# Nanobody substitutions against a BrnT family toxin

The starting design is a 113-residue nanobody that meets its target, a BrnT family toxin from the Terrabacteria group, with all three CDRs and some framework. Nothing here is measured: both the structures and the outcomes come from structure prediction.

Target: MEFEWDPAKDALNIEKHGIAFEDAEDVFADPERLAEDSTKPEFGEERRRAIGRLGPNVVTVVFTDRNGRRRIISARRADKHERARYDERSETPT

Starting nanobody: DVQLVESGGGLVQPGGSLRLSCAASESLSNIRVVAWYRQGPGEQRELVAVIYRDGSTWYADSVKGRFTISRDNAKNMVYLLMSNLRPEDTAVYYCNRVLFDPWGQGTQVTVSS

Predicted structure:
């Protein structure tokens, strides 16, 4: 999977959330990640969301896939509900 | 648990130069992204420069053309070379891995005649 992003958005994300998009790629290597379609009509574009591990933390990454590339749009710490959903799934192995 | 320690700050005249150092407690080859930040008196901390694993860089508009971030993986060092310093560059400067790390103590840079 090849990743891309807007460098200006990456810089804003670093300032706002303390996460670089290059590091956020690790969420997609997490086999326990949650994935969902976060596309809404009001967005005007298809967006997806992944909730997964980045080091000791659970992170939510908003992205879109185009032309065989994954474009990272934002990355932030998972909120308490997202973290709870992630933890519940990770603690119930089959 | 990576620790990054800032040093090299000091008092410098306007137009002068200073090189800040950021020493990593583990191999930089295991660290993707390092950034320099600064916080002036009564201001919020702001991002100054970023260096990525491949050596590519990003700079805030306020320092573009005057500051250079670099990394030396063999020495486990990240540097910020500051040139043509202005009084508004006065701040405590911090380096950090962009990955939930606690802030270090920083290093004070004072640009004053």
């Amino acid at each position: 999977m090849e990743f891309e992003w807007d460098p200006a958005k990456d810089a804003l994300n670093i300032e706002k959330h303390g996460i670089a998009f290059e590091d956020a790629e690790d969420v997609f290597a997490d086999p326990e990640r949650l994935a969902e379609d976060s596309t809404k009509p009001e967005f005007g574009e298809e967006r997806r969301r992944a909730i997964g591990r980045l080091g000791p933390n659970v992170v939510t990454v908003v992205f879109t896939d185009r032309n065989g590339r994954r474009r990272i749009i934002s990355a932030r710490r998972a909120d308490k509900h997202e973290r709870a959903r992630y933890d519940e799934r990770s603690e119930t192995p089959t | 648990d990576v620790q990054l320690v800032e040093s090299g700050g000091g008092l410098v005249q306007p137009g002068g130069s200073l090189r800040l150092s950021c020493a990593a407690s583990e191999s930089l080859s295991n660290i993707r992204v390092v950034a320099w930040y600064r916080q002036g008196p009564g201001e919020q901390r702001e991002l100054v420069a970023v260096i990525y694993r491949d050596g590519s860089t990003w700079y805030a508009d306020s320092v573009k053309g005057r500051f250079t971030i670099s990394r030396d993986n063999a020495k486990n060092m990240v540097y910020l070379l500051m040139s043509n310093l202005r009084p508004e560059d006065t701040a405590v400067y911090y380096c950090n891995r962009v990955l939930f790390d606690p802030w270090g103590q920083g290093t004070q840079v004072t640009v004053s005649s």

Numbering is sequential along each chain, not by an antibody scheme. CDR1 faces an acidic target helix carrying Glu22, Asp23 and Asp26. CDR2 and framework residues cover the target helix bearing Asp10, Ala11, Ile14 and Glu15. CDR3 lies across the target's Gly18–Ala20 loop and reaches its Leu54, Asn57 and Arg77. Each round alters the best design so far, called the parent.

## The two target helices and the loop between them

Round 1 is R32K in CDR1, where Arg32 packs against the target's Glu22 and Asp23 and forms a salt bridge with Asp26. The variant outperforms the start in silico and becomes the parent. Lys32 keeps those contacts and adds a hydrogen bond to the Glu22 backbone, so the slimmer cation may fit this acidic patch more easily.

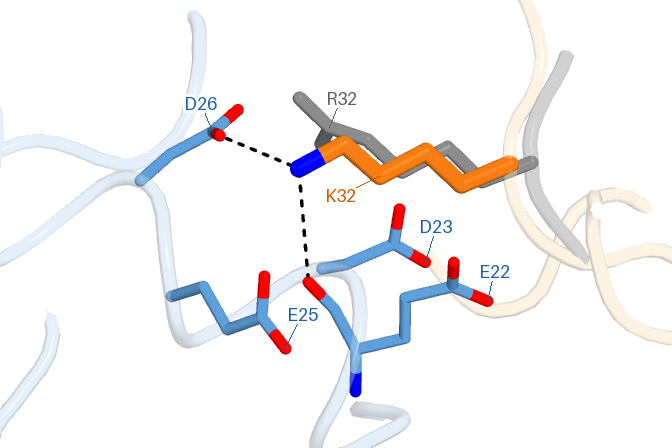
R32K, with the old side chain gray, the new one orange, and target Glu22, Asp23, Glu25 and Asp26 blue. Each close-up shows one of several predicted models, with close polar atoms joined by dashes; some don't hold up in repeat predictions, and the text doesn't count them.

Round 2 combines Y52K in CDR2 with V98M and D101S in CDR3. Tyr52 hydrogen-bonds to the target's Asp10 and touches Glu22, Val98 rests on its Ile14 and Gly18–Ala20, and Asp101 has no steady partner. The modelled interaction gets stronger, and all three carry forward.

Lys52 forms a salt bridge with target Asp10, Met98 sits on Gly18, and Ser101 grazes Pro56. The binder's Lys32 trades its Asp23 and Glu22 backbone contacts for a salt bridge with Glu25, while its Trp58 gains target Ile14 and a hydrogen bond to the Ala11 backbone. Better charge matching is plausible, but no single substitution can be credited.

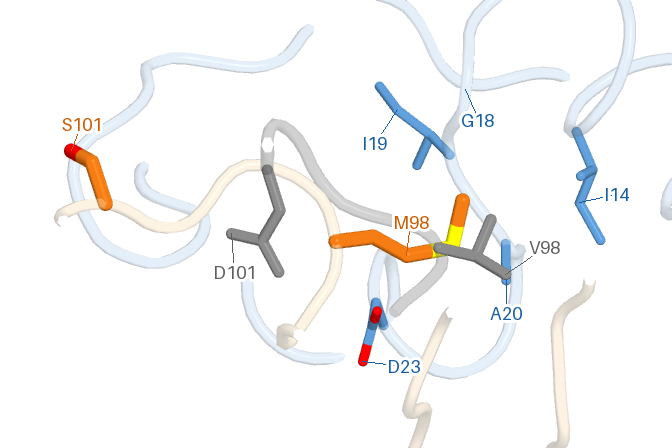
V98M and D101S, with target Ile14, Gly18, Ile19, Ala20 and Asp23.

## Position 99 and the acidic patch

Round 3 tries L99Y. In the parent, CDR3's Leu99 packs against the target's Ile19, Leu54 and Asn57, with a backbone hydrogen bond to Asn57. The result is a predicted loss. Tyr99 keeps that bond but packs only on Ile19, suggesting that a rigid ring fits poorly here.

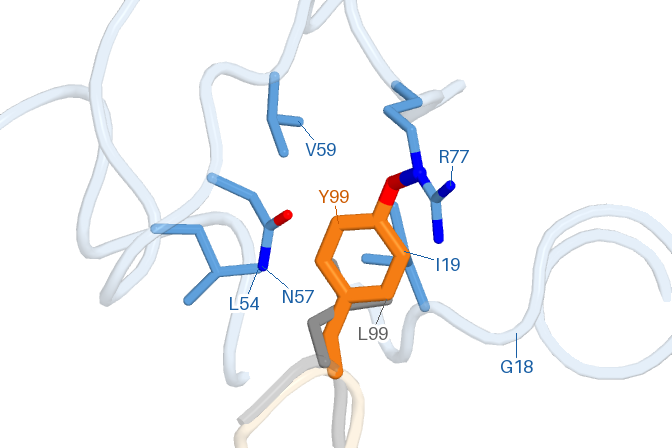
L99Y, with target Ile19, Leu54, Asn57 and Arg77.

Round 4, K32N, replaces the lysine that touches target Glu22 and pairs with Glu25 and Asp26. It is predicted to destabilize the complex greatly. Asn32 retains only the Glu22 packing, presumably lacking the charge and reach for the other acids.

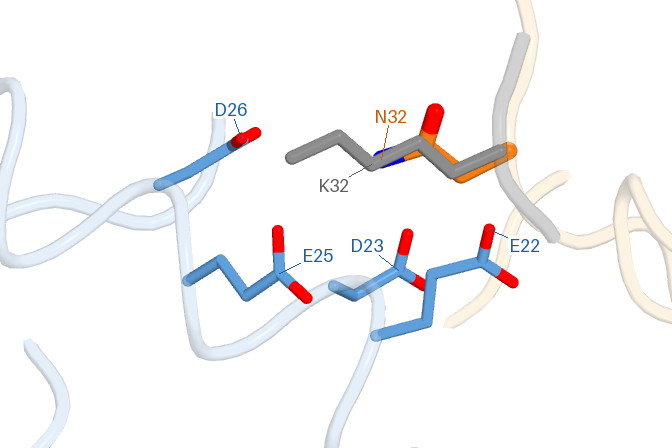
K32N, with target Glu22, Asp23, Glu25 and Asp26.

In round 5, L99N swaps the leucine on target Ile19, Leu54 and Asn57 for a similarly sized amide. The modelled interaction is essentially unchanged, and the parent stays. Asn99 keeps only the backbone bond, but the binder's Phe100 picks up target Leu54, perhaps compensating.

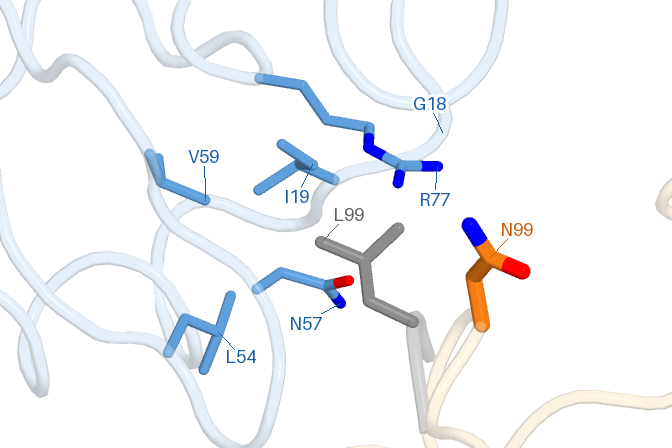
L99N, with target Ile19, Leu54 and Asn57.

Round 6 tests K32H at the lysine paired with target Glu25 and Asp26. It underperforms badly in silico. Histidine, short and mostly neutral, touches only Glu22, so the missing salt bridges again look responsible.

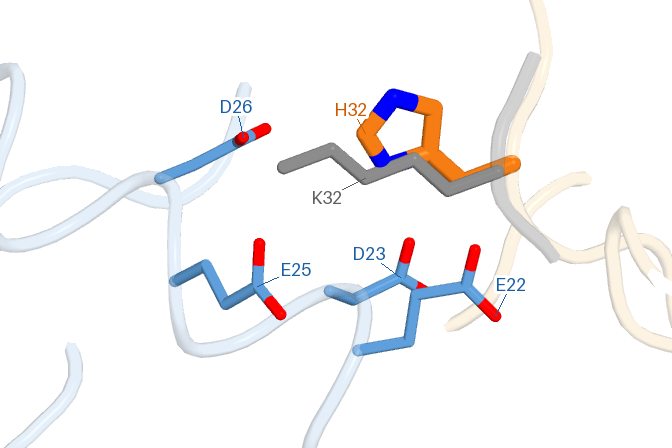
K32H, with target Glu22, Glu25 and Asp26.

Round 7 is S101G, at a serine that only brushes target Pro56. The prediction hardly moves, and serine stays. Glycine makes the same glancing contact, so the hydroxyl seems to contribute little.

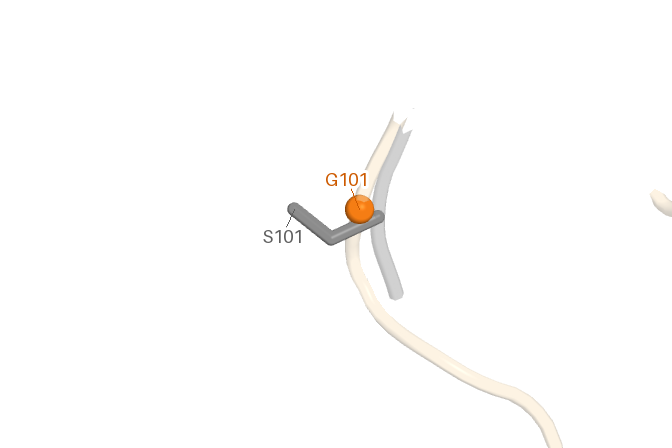
S101G, with no target residue near enough to draw.

Round 8, L99A, trims the side chain lying against target Ile19, Leu54 and Asn57. The modelled interaction gets weaker. Ala99 keeps Leu54 and the backbone bond to Asn57, but probably leaves too much space unfilled, with no new contact from the binder's Phe100 to offset it.

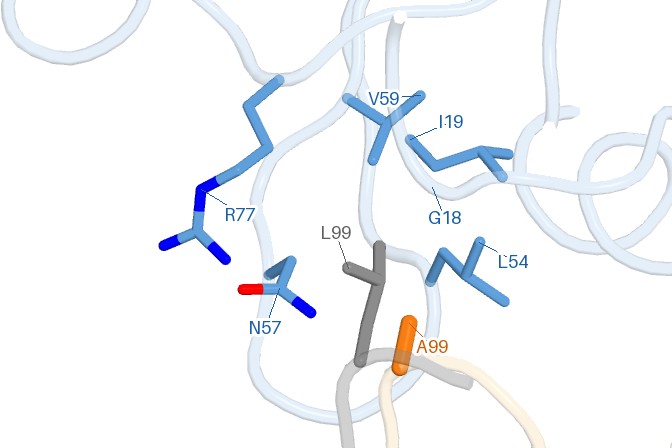
L99A, with target Ile19, Leu54 and Asn57.

Round 9 puts an acid in place of that same leucine, with L99D. This is predicted to destabilize the complex. Asp99 keeps the backbone bond and gains a salt bridge with target Arg77, while the binder's Phe100 reaches target Leu54. Since asparagine is tolerated, the cost may lie in putting a charge beside nonpolar residues.

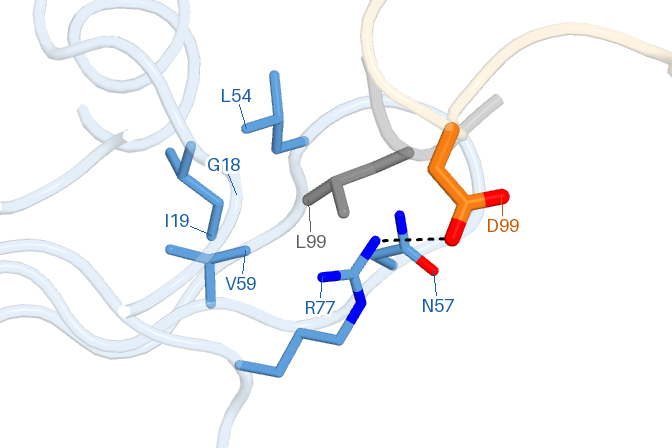
L99D, with target Ile19, Leu54, Asn57 and Arg77.

Round 10 pairs V33A with L99E. CDR1's Val33 packs on target Ala20, Glu22 and Asp23, and Leu99 on Ile19, Leu54 and Asn57. A large predicted loss follows. The binder has no reliable placement, so contacts cannot tell us which substitution matters.

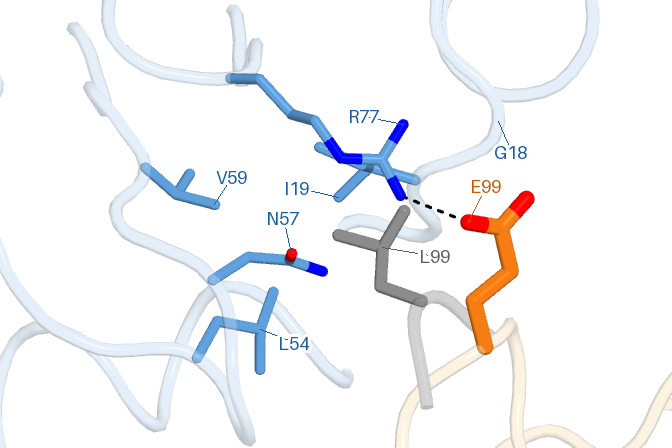
L99E, with target Ile19, Leu54, Asn57 and Arg77.

Round 11 brings R53S and L99M. CDR2's Arg53 has a backbone hydrogen bond to target Glu22, and Leu99 still sits on Ile19, Leu54 and Asn57. The pair is predicted to stabilize the complex, giving a new parent. Ser53 keeps the backbone bond and adds a side-chain bond to Glu22, while flexible Met99 preserves leucine's contacts and extends to target Arg77. Either or both could explain the gain.

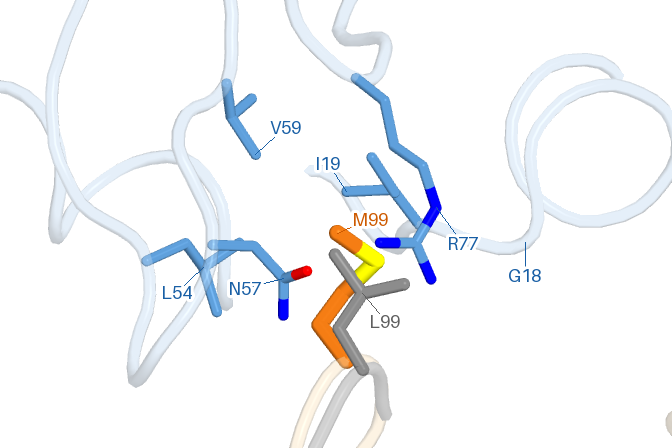
L99M, with target Ile19, Leu54, Asn57 and Arg77.

## The CDR3 tip and position 33

Round 12 makes K32R, M98I and F100V. In this parent, Lys32 pairs with target Glu25 and Asp26, Met98 packs on Gly18 and Ile19, and Phe100 covers Gly55 and Pro56. The modelled interaction gets much weaker. Arg32 keeps the salt bridges, but Ile98 and Val100 only skim the target. Lost CDR3 packing is the likelier cause, although round 1 also favors lysine over arginine.

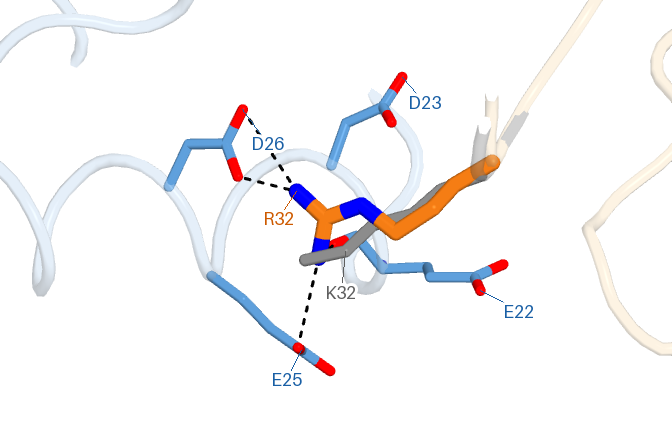
K32R, with target Glu22, Asp23, Glu25 and Asp26.

Round 13 is V33N, at the valine resting on target Ala20, Glu22 and Asp23. It underperforms the parent in silico. Asn33 hydrogen-bonds to Glu22 and Asp23 but leaves Ala20. Those bonds may not repay the lost nonpolar contact and the cost of shedding water.

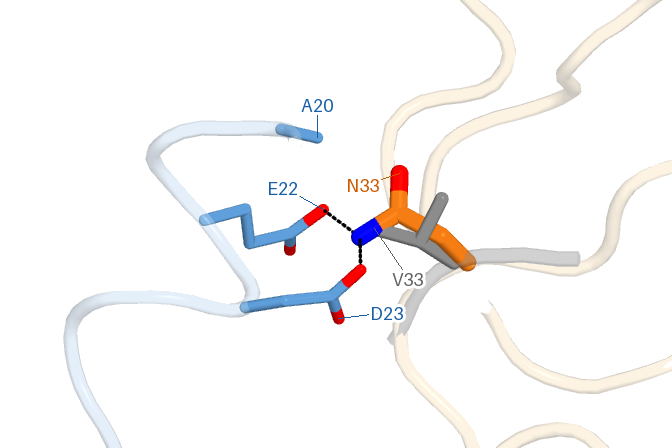
V33N, with target Ala20, Glu22 and Asp23.

In round 14, M98T and F100R replace the side chains covering target Gly18 and Ile19, and Gly55 and Pro56, respectively. The predicted loss is large. Thr98 hydrogen-bonds to target Asp23 and Arg100 pairs with Asp26, but both abandon the loops, suggesting that polar contacts are a poor trade for that packing.

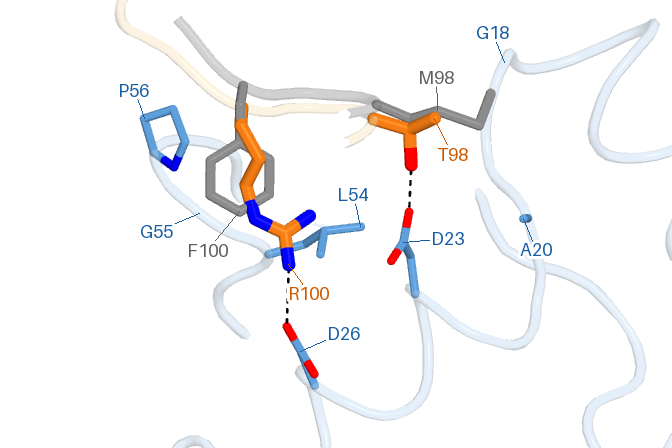
M98T and F100R, with target Gly18, Asp23, Asp26, Gly55 and Pro56.

Round 15 combines V33R, W58G and M99Y. Val33 touches target Ala20, Glu22 and Asp23; Trp58 covers Ala11, Ile14 and Glu15; and Met99 spans Ile19, Leu54, Asn57 and Arg77. Together they are predicted to destabilize the complex severely. No dependable pose emerges. Removing tryptophan's broad face could be costly, but its effect is not isolated.

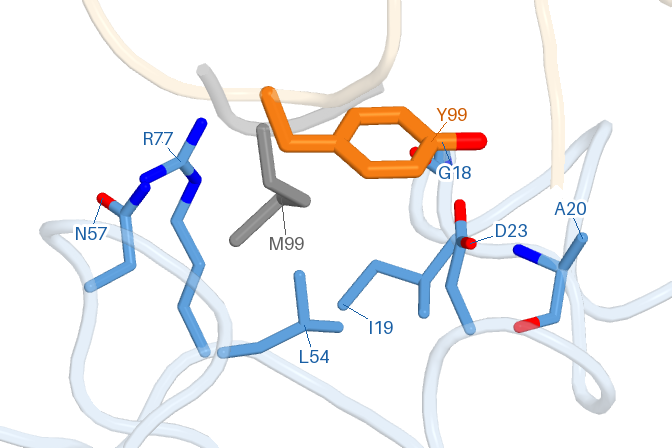
M99Y, with the variant overlaid on the earlier design's pose, beside target Ile19, Leu54, Asn57 and Arg77.

## Around the target's Glu22

Round 16, S53L, replaces the serine whose backbone and side chain both bond to target Glu22. The modelled interaction gets weaker. Leu53 makes only slight contact there, and the binder's Val33 also loses Glu22, so the bulkier, nonpolar group may disturb the local fit.

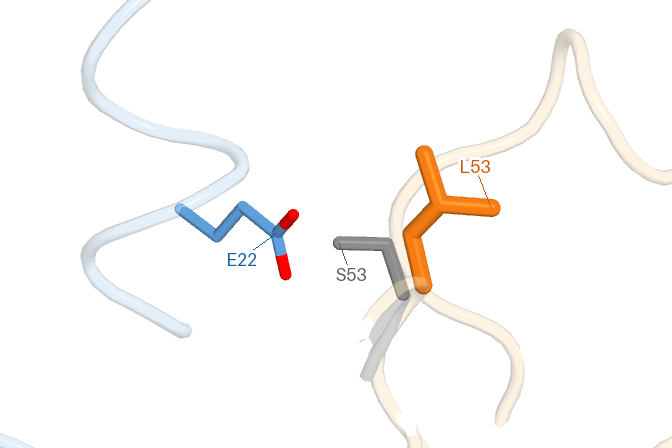
S53L, with target Glu22.

Round 17 tries V33H and M98K, at the residues lying on target Ala20, Glu22 and Asp23, and on Gly18 and Ile19. The variant underperforms by a wide margin in silico. Both substitutions make nonpolar contact sites polar, but the pose is too uncertain to confirm that explanation.

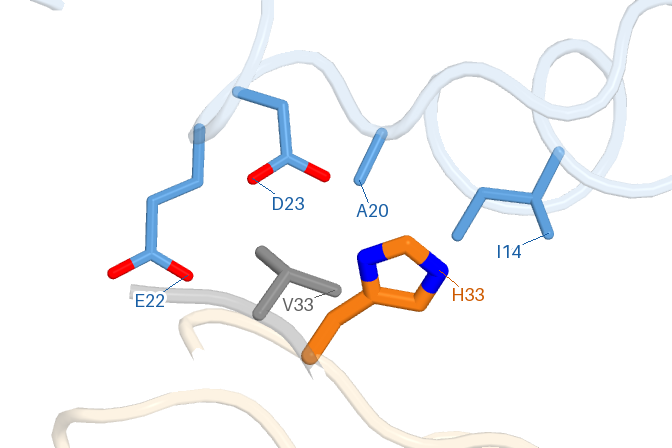
V33H, with target Ile14, Ala20, Glu22 and Asp23.

Round 18 joins S53K with M99Y. Ser53 bonds to target Glu22, while Met99 packs from Ile19 to Arg77 and holds Asn57 through its backbone. The outcome is a large predicted loss. Despite its complementary charge, Lys53 hardly reaches Glu22. Tyr99 shifts to target Asp23, Leu54 and Gly55 and loses the backbone bond, so both sites probably contribute.

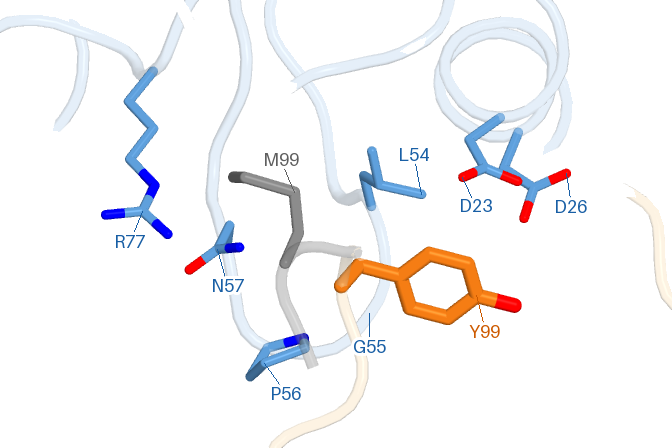
M99Y, with target Asp23, Leu54, Gly55 and Asn57.

Round 19 makes K32T, S53H and S101T, changing the partners of target Glu25 and Asp26, of Glu22, and, loosely, of Pro56. The modelled interaction gets weaker. Thr32 loses the salt bridges, His53 packs on Glu22 without hydrogen bonds, and Thr101 still grazes Pro56. A new bond from Thr32 to target Asp23 may explain why the loss is milder than with K32N or K32H.

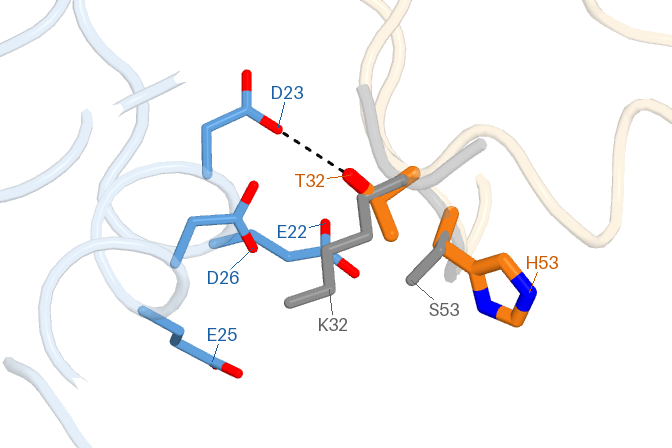
K32T and S53H, with target Glu22, Asp23, Glu25 and Asp26.

## The whole interface

The best design is the round 11 parent, carrying R32K, Y52K, R53S, V98M, L99M and D101S. It far outperforms the start in silico, with a confidently predicted interface.

Final nanobody: DVQLVESGGGLVQPGGSLRLSCAASESLSNIKVVAWYRQGPGEQRELVAVIKSDGSTWYADSVKGRFTISRDNAKNMVYLLMSNLRPEDTAVYYCNRMMFSPWGQGTQVTVSS

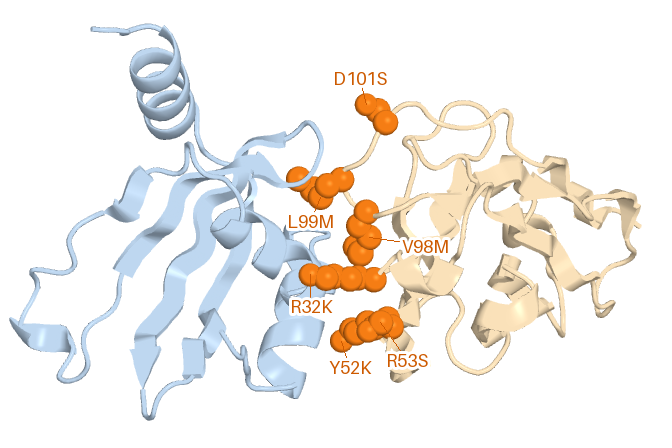
The final complex, with the target pale blue, the binder pale orange, and side chains that differ from the start as orange spheres.

Against the target's acids, the predictions favor a long cation, preferably lysine, at binder position 32 for Glu25 and Asp26, and a small hydrogen-bonding residue at 53 for Glu22. Binder Lys52 complements target Asp10, though it is never tested alone. The binder's framework Asp61 remains near target Glu15, an untested like-charge pairing.

Elsewhere they favor nonpolar packing: binder Val33 on target Ala20, Trp58 on Ala11 and Ile14, Met98 on Gly18 and Ile19, and Phe100 on Gly55 and Pro56. Evidence for the last three comes only from combined substitutions. Binder position 99 suits methionine or leucine and tolerates asparagine, while 101 accepts serine or glycine.

The predictions disfavor short neutral residues at 32, bulk at 53, and tyrosine, alanine or an acid at 99. They also weigh against giving up nonpolar packing merely to gain a hydrogen bond or salt bridge.